The target, the conjugal transfer protein TrbH from Hyphomicrobiales, poses a two-part chemical problem. The site includes a strand edge, whose backbone offers hydrogen bonds, and a sheet face where nonpolar side chains lie among charged ones. A binder has to cover the nonpolar surface without stranding the polar groups.

Target sequence: MSGPAASAIAGDMVSTLAEQIGPGTATVSLKQDGSPFGQALEASLKGWGYAVVTDQKTDGTTRTVPLAYVVIPFEGQVLARLSTNSVELGRAYTVTTMSAQPASALSVMQRG

Starting binder: EEIIENFSPDASPEEKIEFIMNFFNAFFPDLLERYKKKIAASGGDDDDADDEWKKFQEKFQKLMKKVMKKLLEEMKKEQ

This is the structural model for those sequences.
Amino acid sequence: MSGPAASAIAGDMVSTLAEQIGPGTATVSLKQDGSPFGQALEASLKGWGYAVVTDQKTDGTTRTVPLAYVVIPFEGQVLARLSTNSVELGRAYTVTTMSAQPASALSVMQRG
Amino acid sequence: EEIIENFSPDASPEEKIEFIMNFFNAFFPDLLERYKKKIAASGGDDDDADDEWKKFQEKFQKLMKKVMKKLLEEMKKEQ
């Protein structure tokens, strides 16, 4: 997935996350995997005011919102799902080297 | 064709499996509905529609197996 497409998808998902839990309300724990999407997601979260912690400490002394995601190419689309402790978001996208456009409605599922 | 799975280090095996199952359960109905609209818009031959549906199901099943195999391999490394 290209950097611009990753940025478009991450921005779309994080804007929806901010609508669900409020901008800047949390410190987010995101395991950095070096992927274009992971990098774009971190940048988008910071742009919405979230603090982002990328170290993998296991002591649990900082209360963070754990962030998980799955991104899978399928049949000319990119299927993306993002999960926190309180919500899961999912959407399909049509991607090019320069952009991504929503290909489905955005699914919001409450957790917990 | 890059599959990316990024889970919290604190996620249990059950939580990871549930997330992947939710992933496929969420996308399958949506992809099916878009496939139906594609066929309706084409005004198409029923034989072509049946072949396209069988190809879609086969590809989706292969994807599910591939993603689940990758997840199980990752969980074994964490043991």

Every structure and binding effect described here is computed, and none is measured. The 79-residue binder pairs a short strand with the target's Tyr69 to Val71 and lays two helices against the sheet. Each candidate is built on the incumbent, the best design so far, and compared with it.

The first candidate is E2R+F7I+L63W. The binder's Glu2 and Phe7 only graze the target, while its Leu63 rests on target Ile72 and Phe74. Following these changes, the binder is predicted to bind far more weakly. No reliable pose emerges. Tryptophan may be too bulky at 63, but there are no contacts to test that idea.

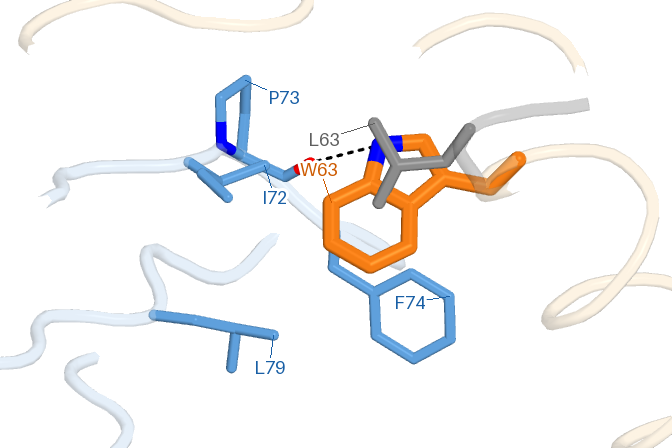
L63W near target Ile72, Pro73, Phe74 and Leu79, with the old side chain gray, the new one orange and target residues blue. Each close-up shows one of several predicted models, with close polar atoms joined by dashes; the text counts only contacts that most of the models share.

In F23M+V67F, the binder loses Phe23, which covers target Val70, Ile72, Leu79 and Arg81, and Val67, which touches Ile72. The modelled complex is less stable. Met23 keeps the same partners and Phe67 additionally reaches Val70, but binder Ile20 loses that residue. The new ring may crowd its neighbours.

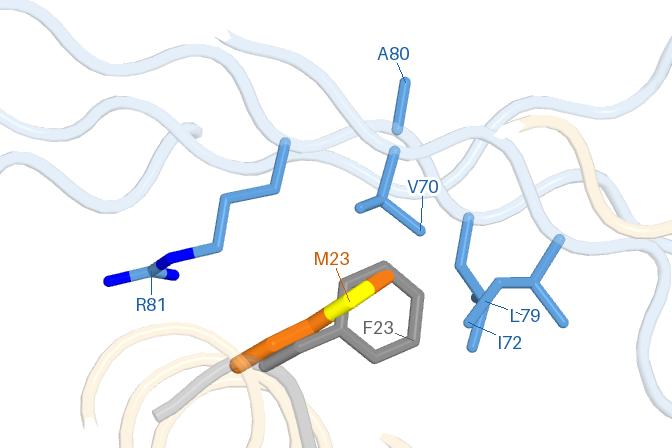
F23M beside target Val70, Ile72, Leu79 and Arg81.

Next comes I4S+N6E+F19Q+D30T. Binder Ile4 and Asn6 pair with the target strand, Asn6 also hydrogen-bonding to target Lys31, Asp33 and Tyr69. Binder Phe19 spans the sheet from Tyr69 to Glu88, and Asp30 brushes target Ser104. The variant is predicted to bind far less strongly than the incumbent. Glu6 now meets target Phe37 and takes over backbone pairing with Val71, while Ser4 and Gln19 hardly make contact. The strand appears to have slipped out of register.

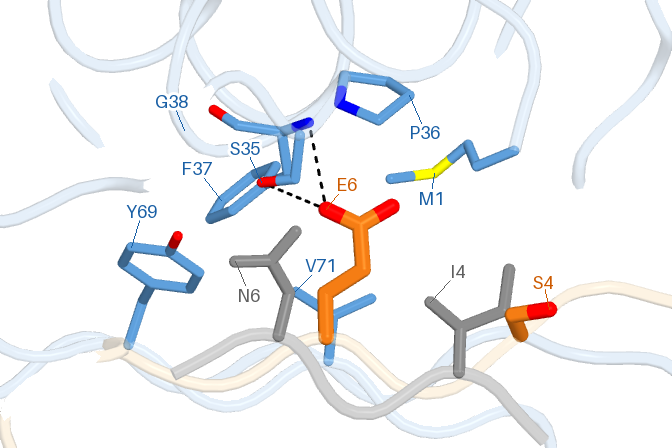
N6E and I4S near target Phe37, Tyr69 and Val71, with the old binder laid onto the new pose.

E2F+E5T+N6Y+P9D replaces the binder's peripheral Glu2, Glu5 on target Val70, the hydrogen-bonding Asn6, and Pro9 on target Gln56. These substitutions reduce predicted affinity. Tyr6 lies against target Lys31 and Tyr69 without asparagine's hydrogen bonds, Thr5 pairs with the Tyr69 backbone, and Asp9 has no lasting contact. Packing is probably a poor exchange for the small amide's polar network.

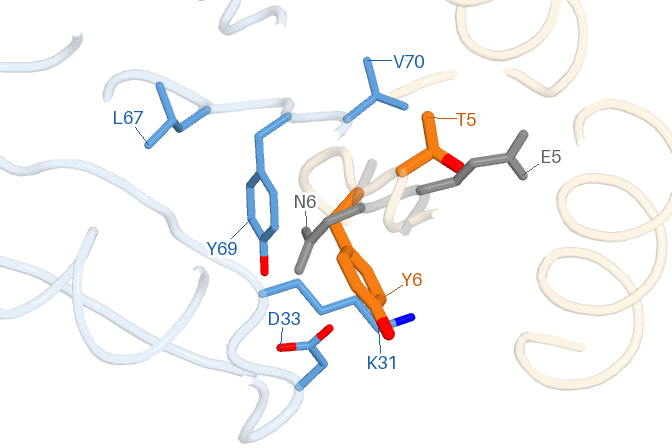
N6Y and E5T beside target Lys31, Asp33, Tyr69 and Val70.

E1S+I4L+F23A alters binder Glu1 on target Pro73, Ile4 on Tyr69, and Phe23 on the sheet face. The variant's predicted affinity increases, and it becomes the incumbent. Ser1 retains Pro73. Leu4 keeps its backbone pairing and packs against target Ser35, Tyr69 and Val71, whereas Ala23 touches only Arg81. Leucine's broader reach may help, and alanine may let the helix settle, but their contributions cannot be separated.

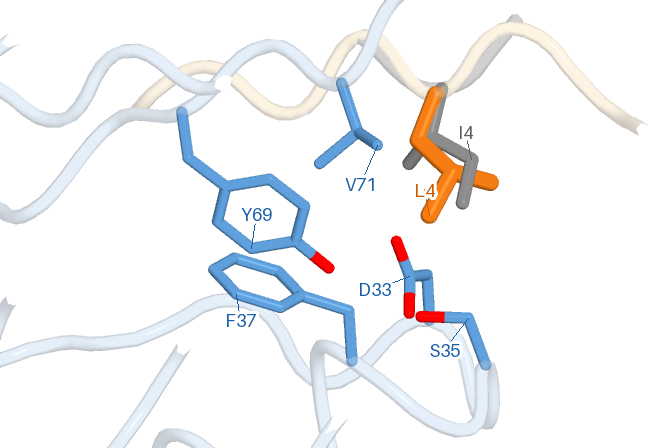
I4L among target Ser35, Phe37, Tyr69 and Val71.

K59R+L63V concerns the binder's second helix, where Lys59 touches target Phe74 and forms a salt bridge with Glu75, and Leu63 contacts Ile72 and Phe74. Following these changes, the binder is predicted to bind more strongly, and both are carried forward. Arg59 preserves the bridge and Val63 keeps only Phe74, while binder Arg34 gains a hydrogen bond to the backbone of target Ala103. A smaller residue at 63 may seat the helices better, consistent with the earlier tryptophan result.

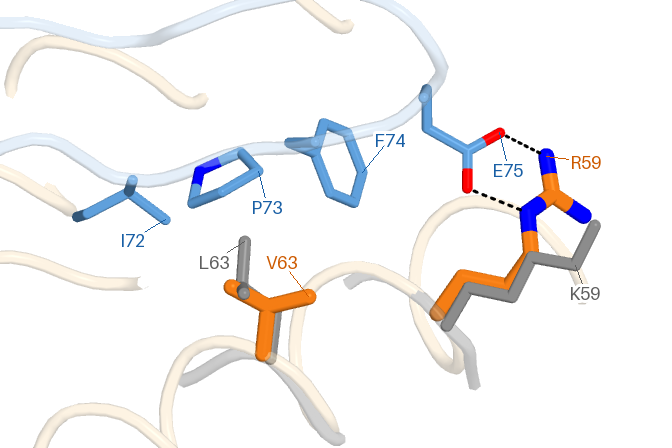
L63V and K59R beside target Ile72, Phe74 and Glu75.

In I3F+E78D, the outgoing binder Ile3 skims target Val71 and Pro73, and Glu78 has no lasting contact. The modelled complex is much less stable. Phe3 reaches target Ile72, but binder Val67 loses it and Leu4 loses Tyr69. The ring may displace existing packing, although so large a loss is not fully explained.

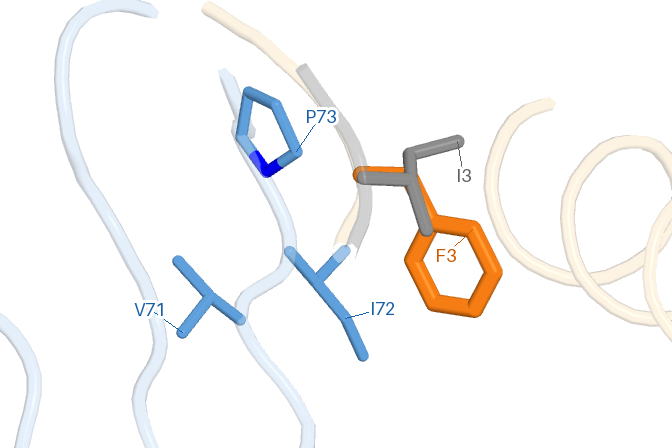
I3F beside target Val71, Ile72 and Pro73.

S1G+A23K+R59Y replaces binder Ser1, lightly touching target Met1 and Pro73, Ala23, near Val70 and Arg81, and Arg59, bridged to Glu75. Predicted binding is far weaker than the incumbent's. The binder adopts a different pose in which none of the new residues holds a contact. Removing the bridge and placing lysine near the target's positive Arg81 are both plausible causes.

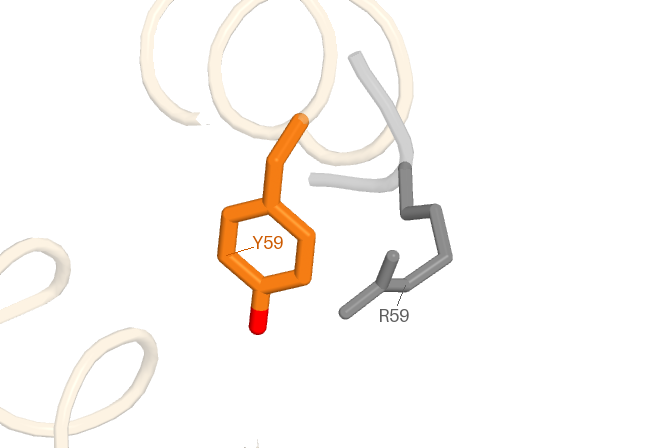
R59Y with the old binder laid onto the new pose and no target residue close enough to draw.

F7Y+R59V changes binder Phe7, which grazes target Lys31 and Ala68, and again the Glu75 partner, Arg59. These substitutions greatly reduce predicted affinity, leaving no trustworthy pose. Valine cannot form a salt bridge, which suggests that charge matters at 59, though Tyr7 could also contribute.

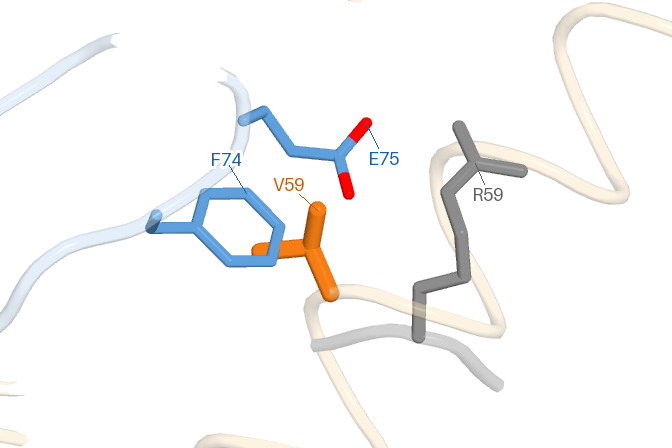
R59V near target Phe74 and Glu75, with the variant laid onto the earlier design's pose.

In D30I+R34Q+A40R+W53V, binder Asp30 is just touching target Ser104, Arg34 hydrogen-bonds to Gln77 and the Ala103 backbone, and Ala40 and Trp53 have no steady target contact. Predicted affinity increases, making this the new incumbent. Gln34 keeps both hydrogen bonds, so these evidently need no positive charge. Ile30 remains marginal, and Arg40 and Val53 stay off the target. Binder Phe7, Phe19 and Phe27 shift their packing, but the contacts do not identify the source of the gain.

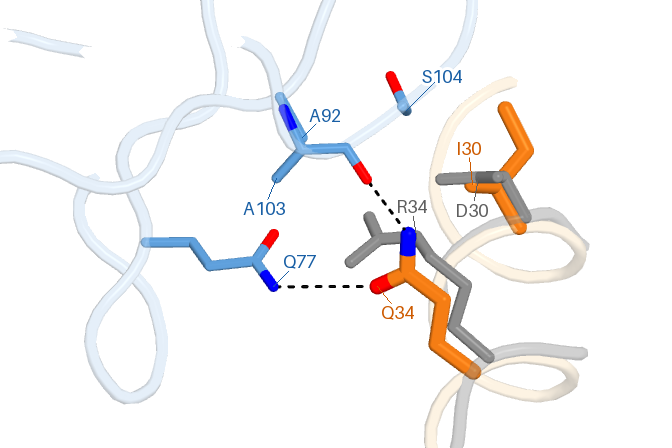
R34Q and D30I near target Gln77, Ala103 and Ser104.

F19E+N22D puts acids in place of binder Phe19, which covers target Ala68 to Val70, Arg81 to Ser83 and Glu88, and Asn22, which skirts Arg81, Glu88 and Met109. Following these changes, the binder is predicted to bind more weakly. Glu19 hydrogen-bonds to target Ser83 and forms a salt bridge with Arg111, but both acids sit near Glu88. Repulsion and lost aromatic packing probably outweigh the new bonds.

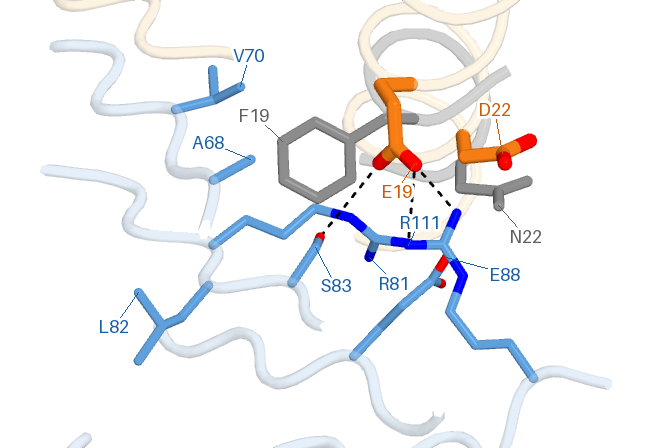
F19E and N22D near target Arg81, Ser83, Glu88 and Arg111.

F19E+N22D+Y35V makes the same pair of changes and also replaces binder Tyr35, which has no steady target contact. The modelled complex is less stable than the incumbent's. The acids find the same partners as before, and Val35 stays clear of the target, so it offers no apparent compensation.

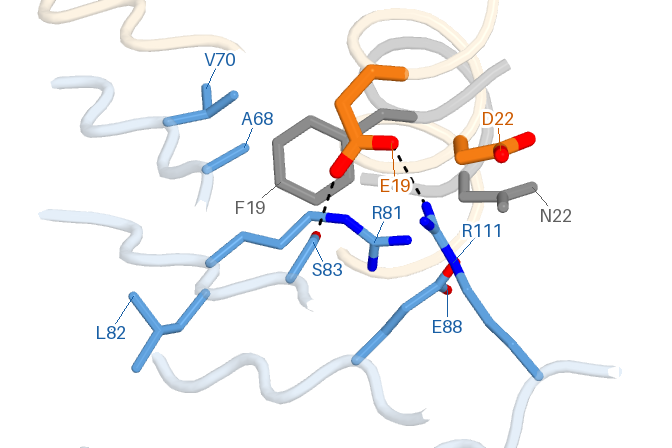
F19E and N22D in the candidate with Y35V, near target Ser83, Glu88 and Arg111.

E2M+N6W+A23K+Q34E changes the binder's peripheral Glu2, Asn6 at the strand edge, Ala23 near target Arg81, and Gln34, bonded to target Gln77 and Ala103. The variant is predicted to bind far less strongly. The pose shifts: Trp6 lands on target Ser83 and Glu88, Met2 meets Tyr69, and binder Leu4 loses its backbone pairing. Lys23 approaches the like-charged Arg81, and Glu34 loses both hydrogen bonds. Several anchors seem to give way together.

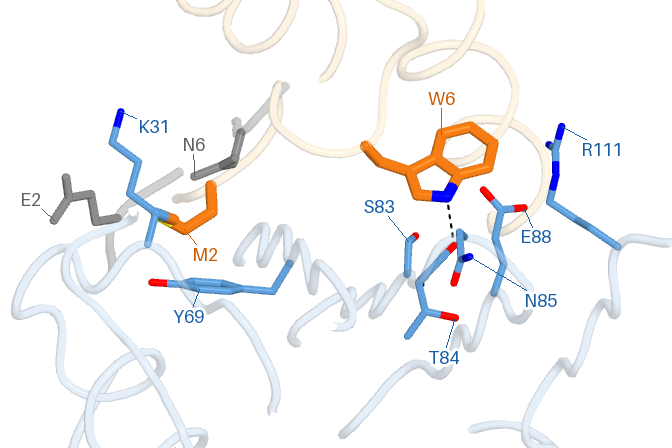
N6W and E2M near target Tyr69, Ser83 and Glu88, with the old binder laid onto the new pose.

E5L+S8P replaces binder Glu5, now only grazing target Tyr69 and Val70, and Ser8, loosely beside Pro66 and Leu67. These substitutions are roughly neutral for predicted affinity, and the incumbent stays. Leu5 packs against target Val70 and Pro8 against Pro66, Leu67 and Ala68. Additional contact evidently need not improve a prediction.

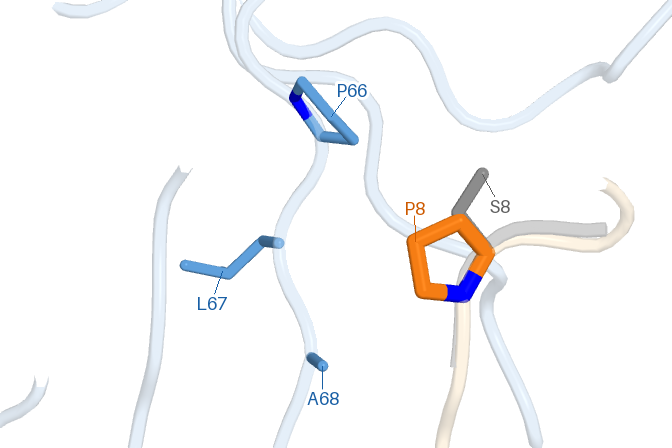
S8P beside target Pro66, Leu67 and Ala68.

N6K+F19R+A26S+Q34V replaces the binder's hydrogen-bonding Asn6 and Gln34, its sheet-covering Phe19, and Ala26, which brushes target Arg81. Predicted affinity decreases sharply. Lys6 forms a salt bridge with target Asp33, Arg19 forms one with Glu88, and Ser26 hydrogen-bonds to Arg81. However, Arg19 also nears target Arg111 and leaves most of the phenylalanine's footprint, and Val34 merely rests on Gln77. Exposed salt bridges, competing with water, probably cannot repay those losses.

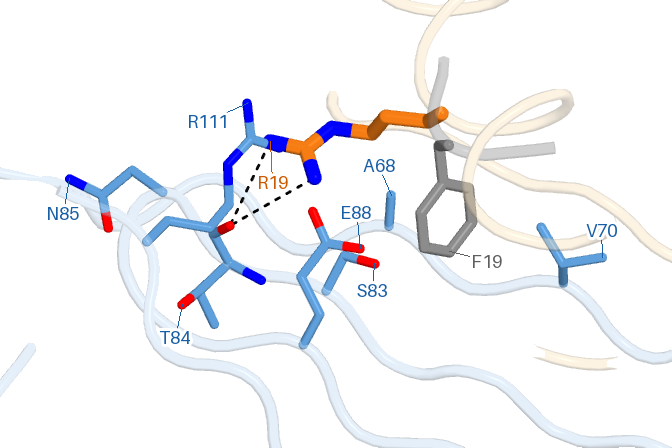
F19R near target Ser83, Thr84, Glu88 and Arg111.

I3W+F19I+I30N+Q34D alters the binder's lightly engaged Ile3 and Ile30, along with Phe19 on the sheet and Gln34 between target Gln77 and Ala103. Following these changes, the binder is predicted to bind far more weakly. Ile19 scarcely reaches the sheet, Asp34 loses the hydrogen bonds, and Asn30 has no steady contact. Trp3 meets target Ile72 while binder Val67 loses it, just as with Phe3. Nonpolar character alone may be insufficient at 19 without the ring's breadth.

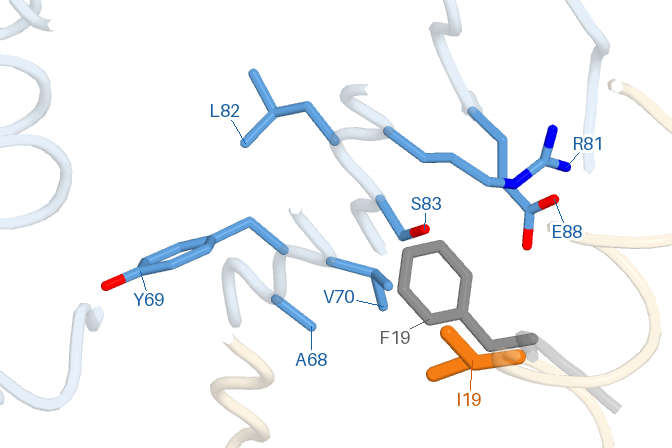
F19I near target Ala68, Val70, Arg81 and Ser83.

S8P+I20V changes binder Ser8, beside target Pro66 and Leu67, and Ile20, which rests on Val70. The modelled complex is about equally stable, so neither change is kept. Pro8 again packs against target Pro66 to Ala68, while Val20 largely withdraws from Val70. The effects may be small or may cancel.

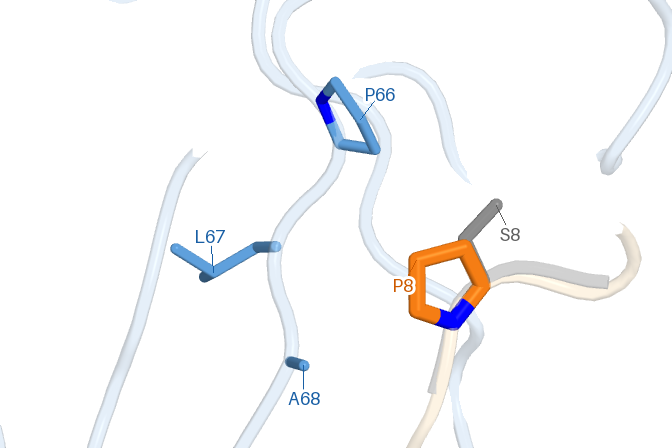
S8P in the candidate with I20V, beside target Pro66, Leu67 and Ala68.

E2M+L4Q+L31Y replaces the binder's peripheral Glu2, Leu4 on target Ser35, Tyr69 and Val71, and Leu31 on Phe74 and Leu79. The variant is predicted to bind far less strongly than the incumbent. Met2 remains marginal, and Gln4 keeps only Val71. Tyr31 hydrogen-bonds to target Gln77, while binder Gln34 loses that bond. Reduced nonpolar cover at 4 and competition for Gln77 may both contribute.

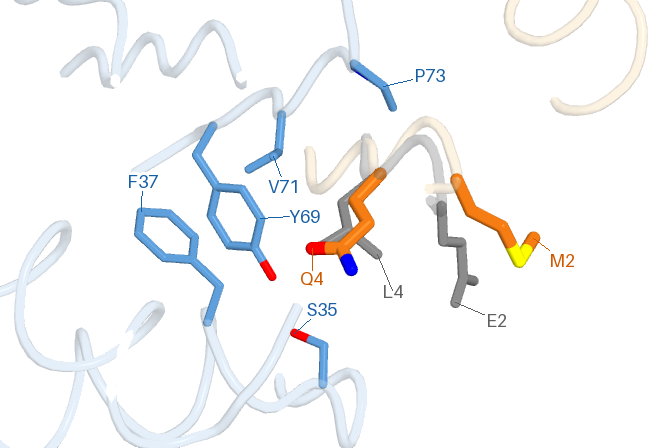
L4Q and E2M near target Ser35, Tyr69, Val71 and Pro73.

The best design overall therefore carries E1S+I4L+F23A+D30I+R34Q+A40R+W53V+K59R+L63V. It is predicted to bind far better than the starting binder, with a confidently modelled interface.

Final binder: SEILENFSPDASPEEKIEFIMNAFNAFFPILLEQYKKKIRASGGDDDDADDEVKKFQERFQKVMKKVMKKLLEEMKKEQ

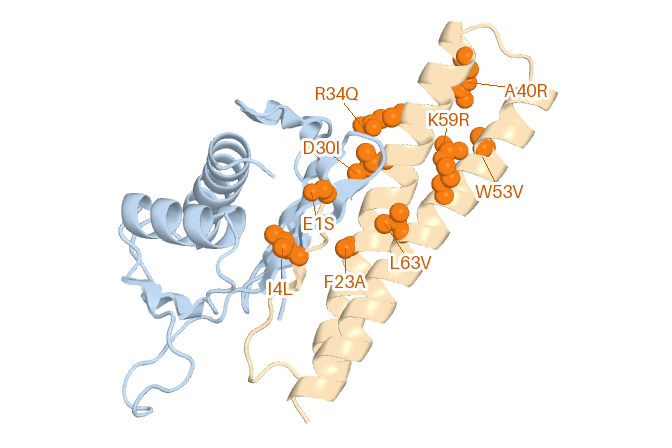
The whole final complex, with the target pale blue, the binder pale orange and side chains that differ from the start as orange spheres.

What this target wants must be inferred from changes made in groups. At the strand edge, the predictions favor backbone pairing with target Tyr69 and Val71, supported by a nonpolar leucine at binder position 4 and a hydrogen-bonding asparagine at 6. On the sheet face, they favor the broad ring of binder Phe19, alongside the untested Phe27 over target Leu79 and Ala92, with a small residue at 23. Target Phe74 is enclosed by binder Leu31, Phe56, Phe60 and a compact Val63. At the rim, the predictions favor a positive residue at binder position 59 for target Glu75, and glutamine or arginine at 34 to reach Gln77 and the Ala103 backbone.

They argue against large aromatics at binder positions 3, 6, 63 and 67, polar residues at 4, lysine at 23, and acids or valine at 34. They also argue against trading the ring at 19 for a charge of either sign, since target Glu88 and Arg111 each stand ready to repel one.